User: The target is a Secretin/TonB short N-terminal domain-containing protein from unclassified Acidobacteriota, possibly just one domain of it: MTISTLILTALLAQAQLITLDARDMDLGDFLRFMGQVADMNVVIHPAVQGKINLMVKEARWDQVLDMVLKTHGLAKEVEGNIMRIFPLANLEAEARQKAAAEQACLNALPLQTHTYFLNYAKAENIAPIISRMLSPRGSVVAYPARNAVIVRDIRNAEQCSP
The starting minibinder is: SKEEILLEYFELAAIVGFIFFFELDGKNEKNRKKLKEFLKELEEELKKKGFKDPKIKVYKEDKDDDIDVFVEINGLTPDEIIKKYLKN

This is the structural model for those sequences.
């Protein structure tokens, strides 16, 4: 570590400090200001609204932002140099919608049957073991007369989870 | 015999591998963990049957529309074990 590296590290830490006395400030205006401080592009969901009151002195901009987001029930999502800000409730609703869509997709998959003829293992011994690996919709039956296991389960479940 | 037991476990691992890669979502972390835990159970069963430090490897090779499932136990394939069994 050289003196130049130490100075750069110290400058970056100080450049991240803000001093702000905001009284009845528009929340959107504050978020845009924080984007300028962070050198990030900010996209604010239309439902984000309100006023803020805060007094901070020489505080880290990221800590101040996180506090304000938490106070107003907001979430952020960062991809590259773009920061999206939206109500936390929207994130939870989107997650529930995605989970419901995946489950509906899995429930709609056709069941297919495959028969596995065994040369070395015994079907009666193997069937209970295979049963543990199947999806919730799957089943397996031993067919001792042919030493086979008949497996019925969904196929291509990965298409439901892009 | 030990060879017959090993072939039994090869066959079981192959079927489970096929179910995992062909029928279930093999890229899903939960399913991958489930397969890994199952393979460890098989290795423990082989240890109880007198096999030293068994390691079962299951993998797939994608070819167009087909999935080929391969199983190795301590670097041996089923064909190599059949060869040894027939010669012993």
């Amino acid at each position: 570590m050289t003196i130049s590296t130490l100075i750069l590290t110290a400058l970056l830490a100080q450049a991240q400090l803000i001093t702000l006395d905001a009284r009845d400030m528009d929340l959107g205006d504050f978020l845009r200001f924080m984007g300028q401080v962070a050198d990030m592009n900010v996209v604010i969901h239309p439902a984000v609204q309100g006023k803020i009151n805060l007094m901070v002195k020489e505080a880290r901009w990221d800590q101040v932002l996180d506090m304000v987001l938490k106070t107003h029930g907001l979430a952020k999502e960062v991809e590259g140099n773009i920061m999206r800000i939206f109500p936390l409730a929207n994130l939870e609703a989107e997650a529930r919608q995605k989970a419901a869509a995946e489950q509906a997709c899995l429930n709609a998959l056709p069941l297919q049957t495959h028969t596995y003829f065994l040369n070395y293992a015994k079907a009666e011994n193997i069937a209970p073991i295979i049963s543990r690996m199947l999806s919730p919709r799957g089943s397996v039956v031993a067919y001792p007369a042919r030493n086979a296991v008949i497996v019925r389960d969904i196929r291509n479940a990965e298409q439901c989870s892009p | 015999s030990k060879e017959e037991i090993l072939l039994e476990y090869f066959e079981l691992a192959a079927i489970v591998g096929f179910i995992f890669f062909f029928e279930l979502d093999g890229k899903n972390e939960k399913n991958r963990k489930k397969l890994k835990e199952f393979l460890k159970e098989l290795e423990e069963e082989l240890k109880k049957k007198g096999f030293k430090d068994p390691k079962i490897k299951v993998y797939k090779e994608d070819k167009d529309d087909d999935i080929d499932v391969f199983v190795e136990i301590n670097g041996l394939t089923p064909d190599e074990i059949i060869k040894k069994y027939l010669k012993n």
Where do they meet?

Expert: The binder's first helix lies across target strands and a helix, running from the loop around Y120 toward R155. Its second helix sits near the target's I129, R132 and M133. Throughout, residues numbered above 100 belong to the target and the rest to the binder. All structures and binding outcomes here are computed, with nothing measured.

User: What does I19T do?

Expert: I19T is predicted to be severely damaging. In the first helix, I19 rests against the target's L134, whereas the variant has no reliable pose. Threonine is smaller and more polar, so it probably covers this hydrophobic spot poorly.

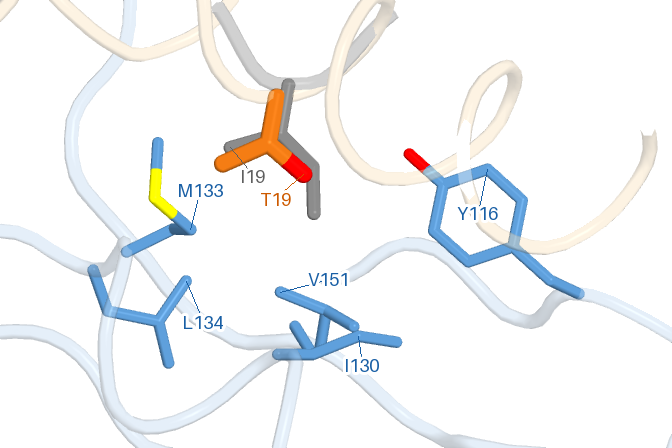
I19T near the target's I130, L134 and V151, with the old side chain gray, the new one orange and target residues blue. Only one of the repeated predictions is pictured each time, with dashes for its possible hydrogen bonds; only those that persist from model to model count as bonds in the text.

User: What about L12F, in the same helix?

Expert: L12F is expected to reduce affinity. The ring keeps leucine's contacts with I126 and I129 and reaches A121. Binder I15 and E23 gain contacts too, but I19 leaves L134, L24 leaves S135 and D25 leaves A157. The extra bulk may nudge the helix out of its fit farther along.

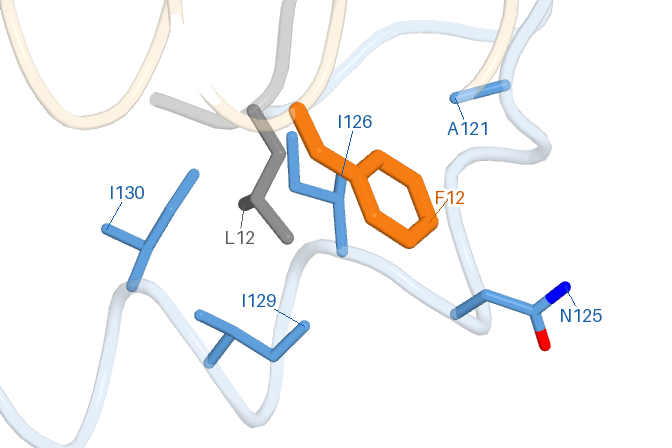
L12F beside the target's A121, I126 and I129.

User: And E8D+V16Y?

Expert: E8D+V16Y is predicted to bind far more weakly, with no dependable placement on the target. Originally E8 lies against Y120 and A121, and V16 against M133. Aspartate may fall short, or tyrosine may crowd the methionine, but their effects cannot be separated.

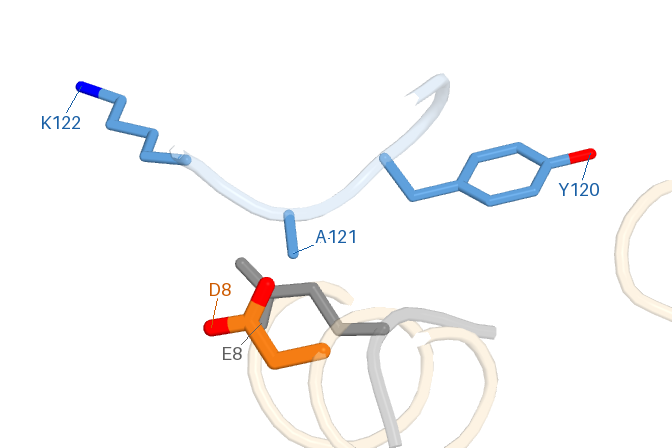
E8D with the target's Y120, A121 and K122.

User: How does E11F fare?

Expert: E11F is expected to reduce affinity sharply. E11 nestles against L118, N119 and Y120 and hydrogen-bonds to the backbone of N119, Y120 and A121. Phenylalanine cannot make those bonds, which may be why the variant's position is left uncertain.

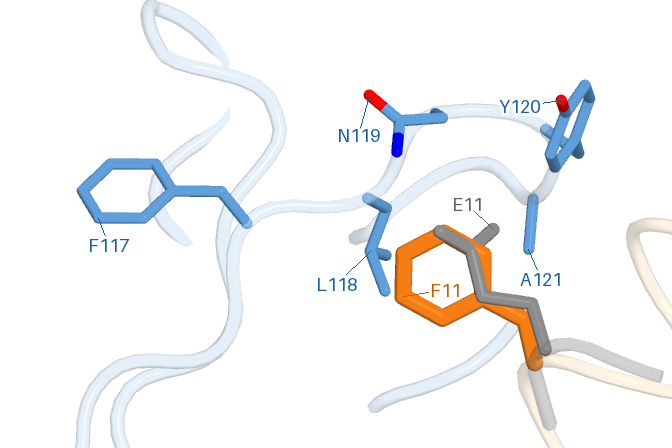
E11F near the target's N119, Y120 and A121, with the variant laid onto the earlier design's pose.

User: What happens with K34W?

Expert: K34W is predicted to destabilize the complex greatly, and no convincing pose emerges. From the second helix, K34 hydrogen-bonds to the backbone of R132 and leans on M133. A rigid indole probably struggles to fit where the slender, flexible lysine does.

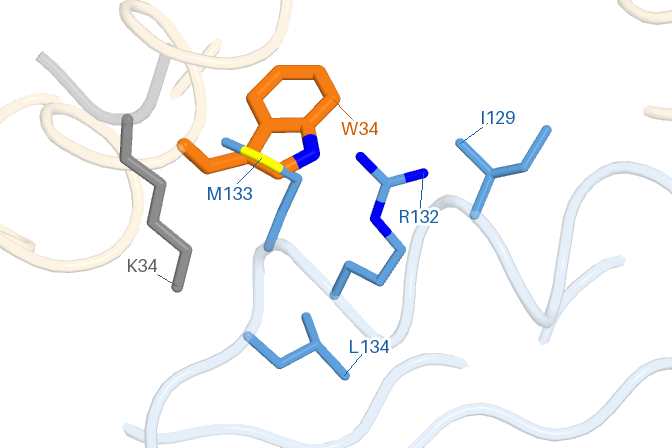
K34W near the target's R132 and M133, with the variant overlaid on the earlier design's pose.

User: And L24G, in the loop after the first helix?

Expert: L24G is predicted to bind more tightly and becomes the best design so far. Leucine's contact with S135 gives way to a backbone-to-backbone hydrogen bond with I154. Binder L12 and I15 gain contacts, though L12 releases I129, I19 releases L134 and E23 packs less against H114. Glycine's flexibility plausibly lets the loop settle closer to the target.

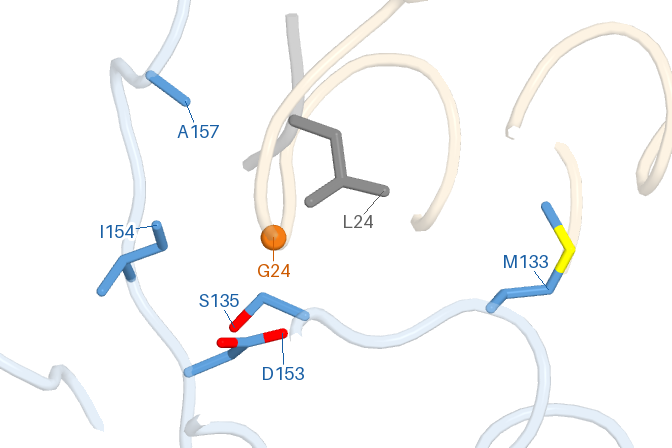
L24G with the target's S135, D153 and I154.

User: With G24 in place, what does E23Q+F38L do?

Expert: E23Q+F38L is expected to enhance affinity, so both mutations are carried forward. Beforehand, E23 hydrogen-bonds to H114 and Y116 and forms a salt bridge with R155. In a shifted pose, Q23 bonds to D153 and the backbone of M133, while its own backbone pairs with N156 and A157. A neutral amide can donate hydrogen bonds, which should suit the acidic D153.

In the second helix, L38 keeps phenylalanine's contact with I129 and adds M133. Binder L12 and I19 recover I129 and L134, while I15 gives up L118 and I126. Neither mutation can be credited alone.

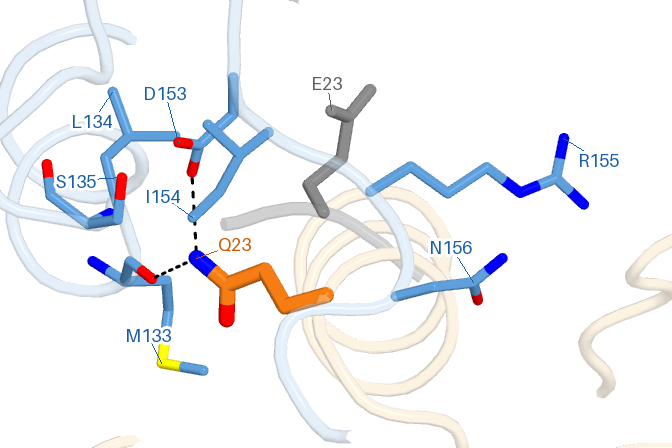
E23Q among the target's M133, D153, R155 and N156.

User: What about G24E+N28Q?

Expert: G24E+N28Q is predicted to be tolerated, with about the same affinity, and is not kept. G24 only grazes E158, whereas E24 rests on A157 and E158. Also in the loop, Q28 loses asparagine's packing and backbone hydrogen bond with E158 and just brushes E102. The gains and losses may cancel.

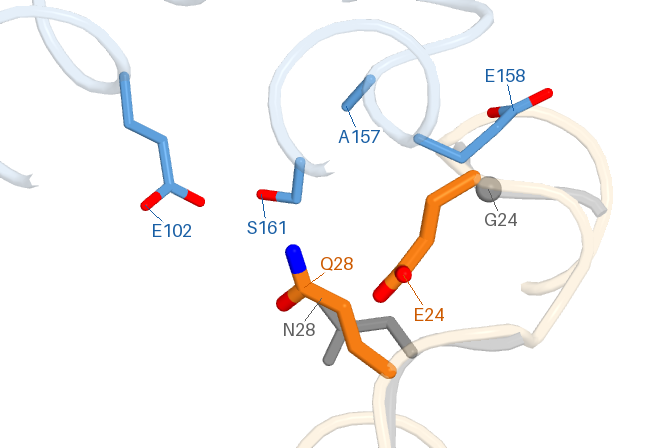
G24E+N28Q near the target's E102, A157 and E158.

User: And E11R+E41I?

Expert: E11R+E41I is predicted to bind much more weakly. R11 trades glutamate's hydrogen bonds along N119 to A121 for a bond to the backbone of F117. In the second helix, I41 touches I129 but forfeits the salt bridge from E41 to R132. Binder E4 and E8 find new hydrogen bonds, apparently without making up for the loss of either or both glutamates.

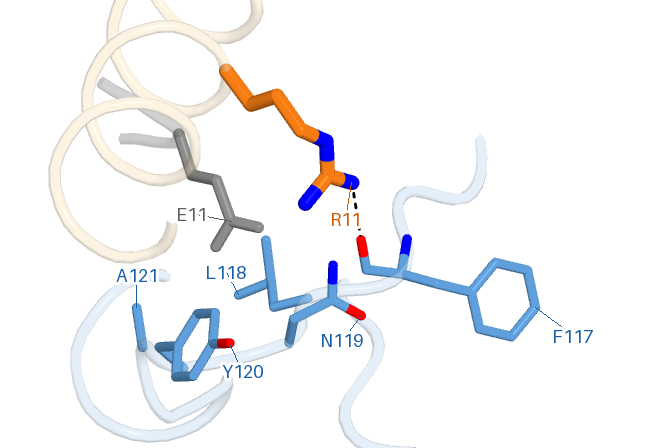
E11R beside the target's F117, N119, Y120 and A121.

User: What comes of F18H+N31E?

Expert: F18H+N31E is predicted to stabilize the complex, making it the best design so far. In the first helix, H18 preserves phenylalanine's packing against H114 and Y116 and adds a hydrogen bond to Y116. In the second, N31 scarcely reaches M133 and E31 has no lasting target contact. A few contacts elsewhere lapse, and binder D25 approaches the like-charged E158. The new hydrogen bond is a plausible cause of the gain, but no variant isolates it.

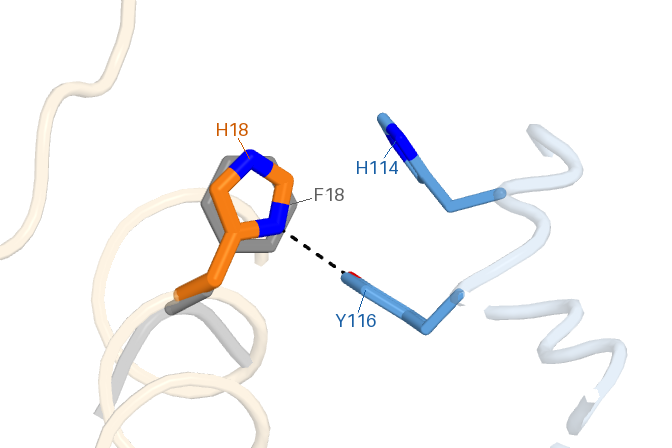
F18H with the target's H114 and Y116.

User: How about E8Q+N88Q?

Expert: E8Q+N88Q leaves predicted affinity essentially unchanged and is not adopted. Q8 lies against Y120 and A121 just as E8 does, suggesting that the charge is dispensable. Residue 88, at the binder's C-terminus, makes no consistent target contact in either form.

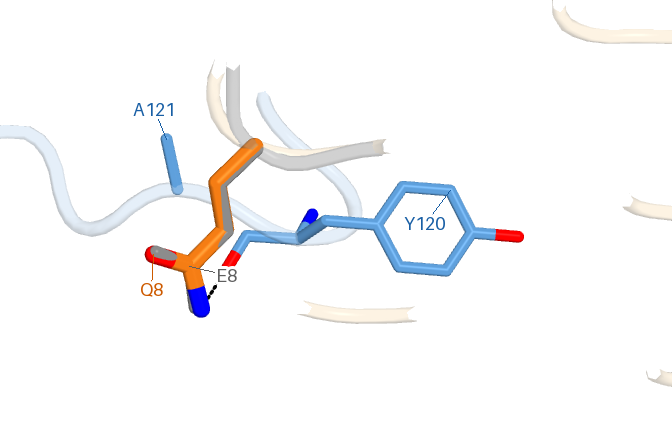
E8Q next to the target's Y120 and A121.

User: What does E11V do?

Expert: E11V is expected to reduce affinity. Valine retains only the contact with Y120, losing glutamate's packing on L118 and N119 and its hydrogen bonds to the loop backbone. Binder E8 also slips off Y120. Since both a small and a large hydrophobic residue fare worse here, the missing carboxylate is the likely common cause.

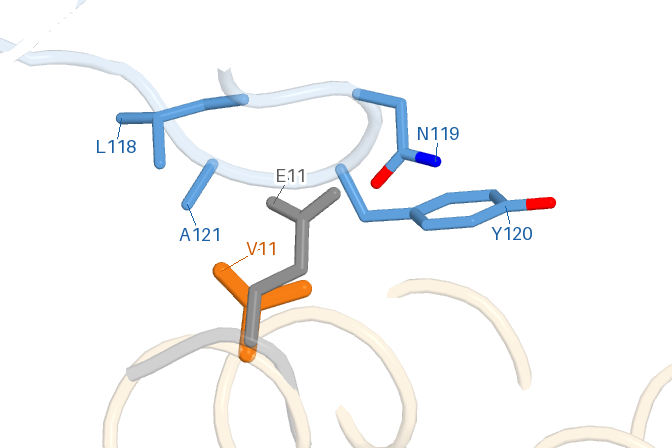
E11V by the target's L118, N119, Y120 and A121.

User: And L35R+E41R, both in the second helix?

Expert: L35R+E41R is predicted to destabilize the complex. L35 touches M133, but R35 finds no stable partner. R41 replaces the salt bridge to R132 with two positive charges close together. Binder I19 also moves from L134 toward Y116, I130 and M133. Lost packing and repulsion could each contribute.

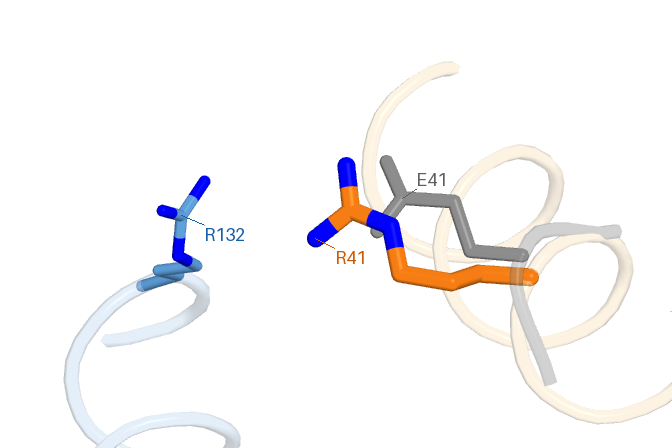
E41R and the target's R132.

User: What about E11Y+F20L?

Expert: E11Y+F20L is predicted to be highly damaging, and the variant has no trustworthy pose. F20, in the first helix, only skims M133, while E11 bonds extensively to the target's loop. Tyrosine probably cannot reproduce those bonds, though F20L may do harm of its own.

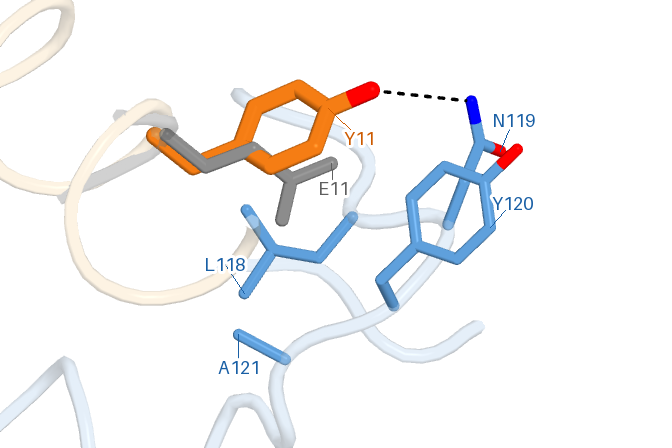
E11Y near the target's L118, N119, Y120 and A121.

User: How does G24L+I82Y fare?

Expert: G24L+I82Y is predicted to bind more weakly. The restored leucine, like glycine, makes only glancing contact near A157 and E158, and residue 82 in the third helix hardly touches Y120 either way. Binder K34 regains its bond to R132, but the neighbors F22, Q23 and D25 lose hydrogen bonds with N156, M133 and E158, respectively. Leucine may unsettle this turn, consistent with L24G, although I82Y could contribute.

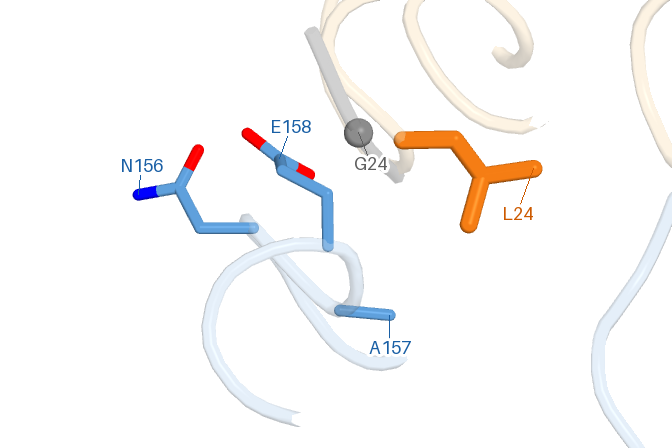
G24L alongside the target's N156, A157 and E158.

User: And E11H+L12W?

Expert: E11H+L12W is expected to reduce affinity drastically. H11 keeps only the L118 contact and none of glutamate's hydrogen bonds. W12 adds A121 to leucine's I126 and I129, but I19 leaves L134, and K34 and L35 come off M133. The losses echo earlier variants at both positions, so either mutation could be responsible.

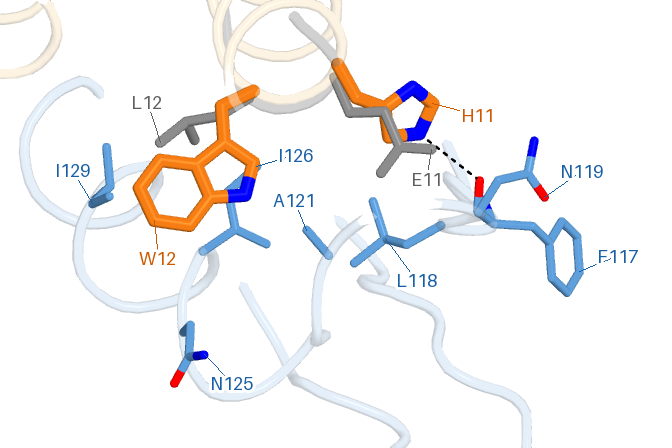
E11H+L12W with the target's L118, N119, A121, I126 and I129.

User: Which design is best overall?

Expert: It combines L24G, E23Q+F38L and F18H+N31E, and is predicted to bind far more tightly than the start, with a confidently modelled interface.
Its sequence is: SKEEILLEYFELAAIVGHIFFFQGDGKNEKERKKLKELLKELEEELKKKGFKDPKIKVYKEDKDDDIDVFVEINGLTPDEIIKKYLKN

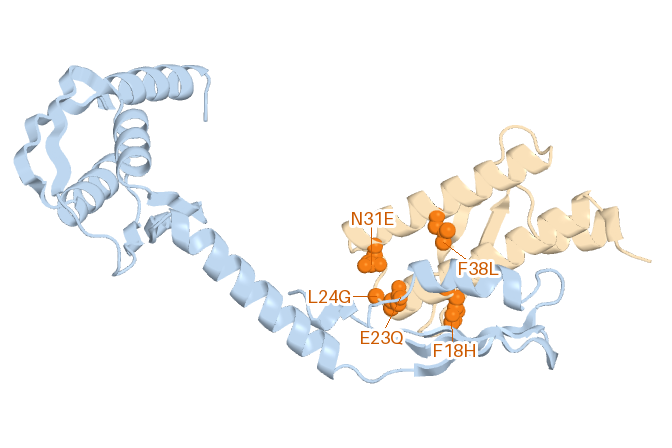
The whole final complex, with the target pale blue, the binder pale orange and side chains that differ from the start as orange spheres.

User: So what does this target want from a binder?

Expert: The predictions favor glutamate at binder position 11, bonding to the backbone of the target's N119 to A121. Every variant replacing it is predicted to bind more weakly. Nearby, L7 and either glutamate or glutamine at 8 lie against Y120.

They also favor aliphatic side chains on the target's hydrophobic patch: L12 on I126 and I129, I15 on Y116 and I130, I19 on L134 and V151, and V16, L35 and L38 around M133. These are joined by a flexible K34 on M133 and an acidic E41 paired with R132.

At the far end of the first helix, the favored design has a polar ring at 18 bonding to Y116, F22 against H114, and a neutral amide at 23 bonding to D153, though the changes at 18 and 23 appear only in paired mutations. Glycine at 24 is preferred to leucine, and glutamate is tolerated there alongside N28Q.

The predictions argue against large rings at 12 or 34 and a small polar residue at 19. With less certainty, since these come in pairs, they also disfavor aspartate at 8, tyrosine at 16, arginine at 35 and giving up the negative charge at 41.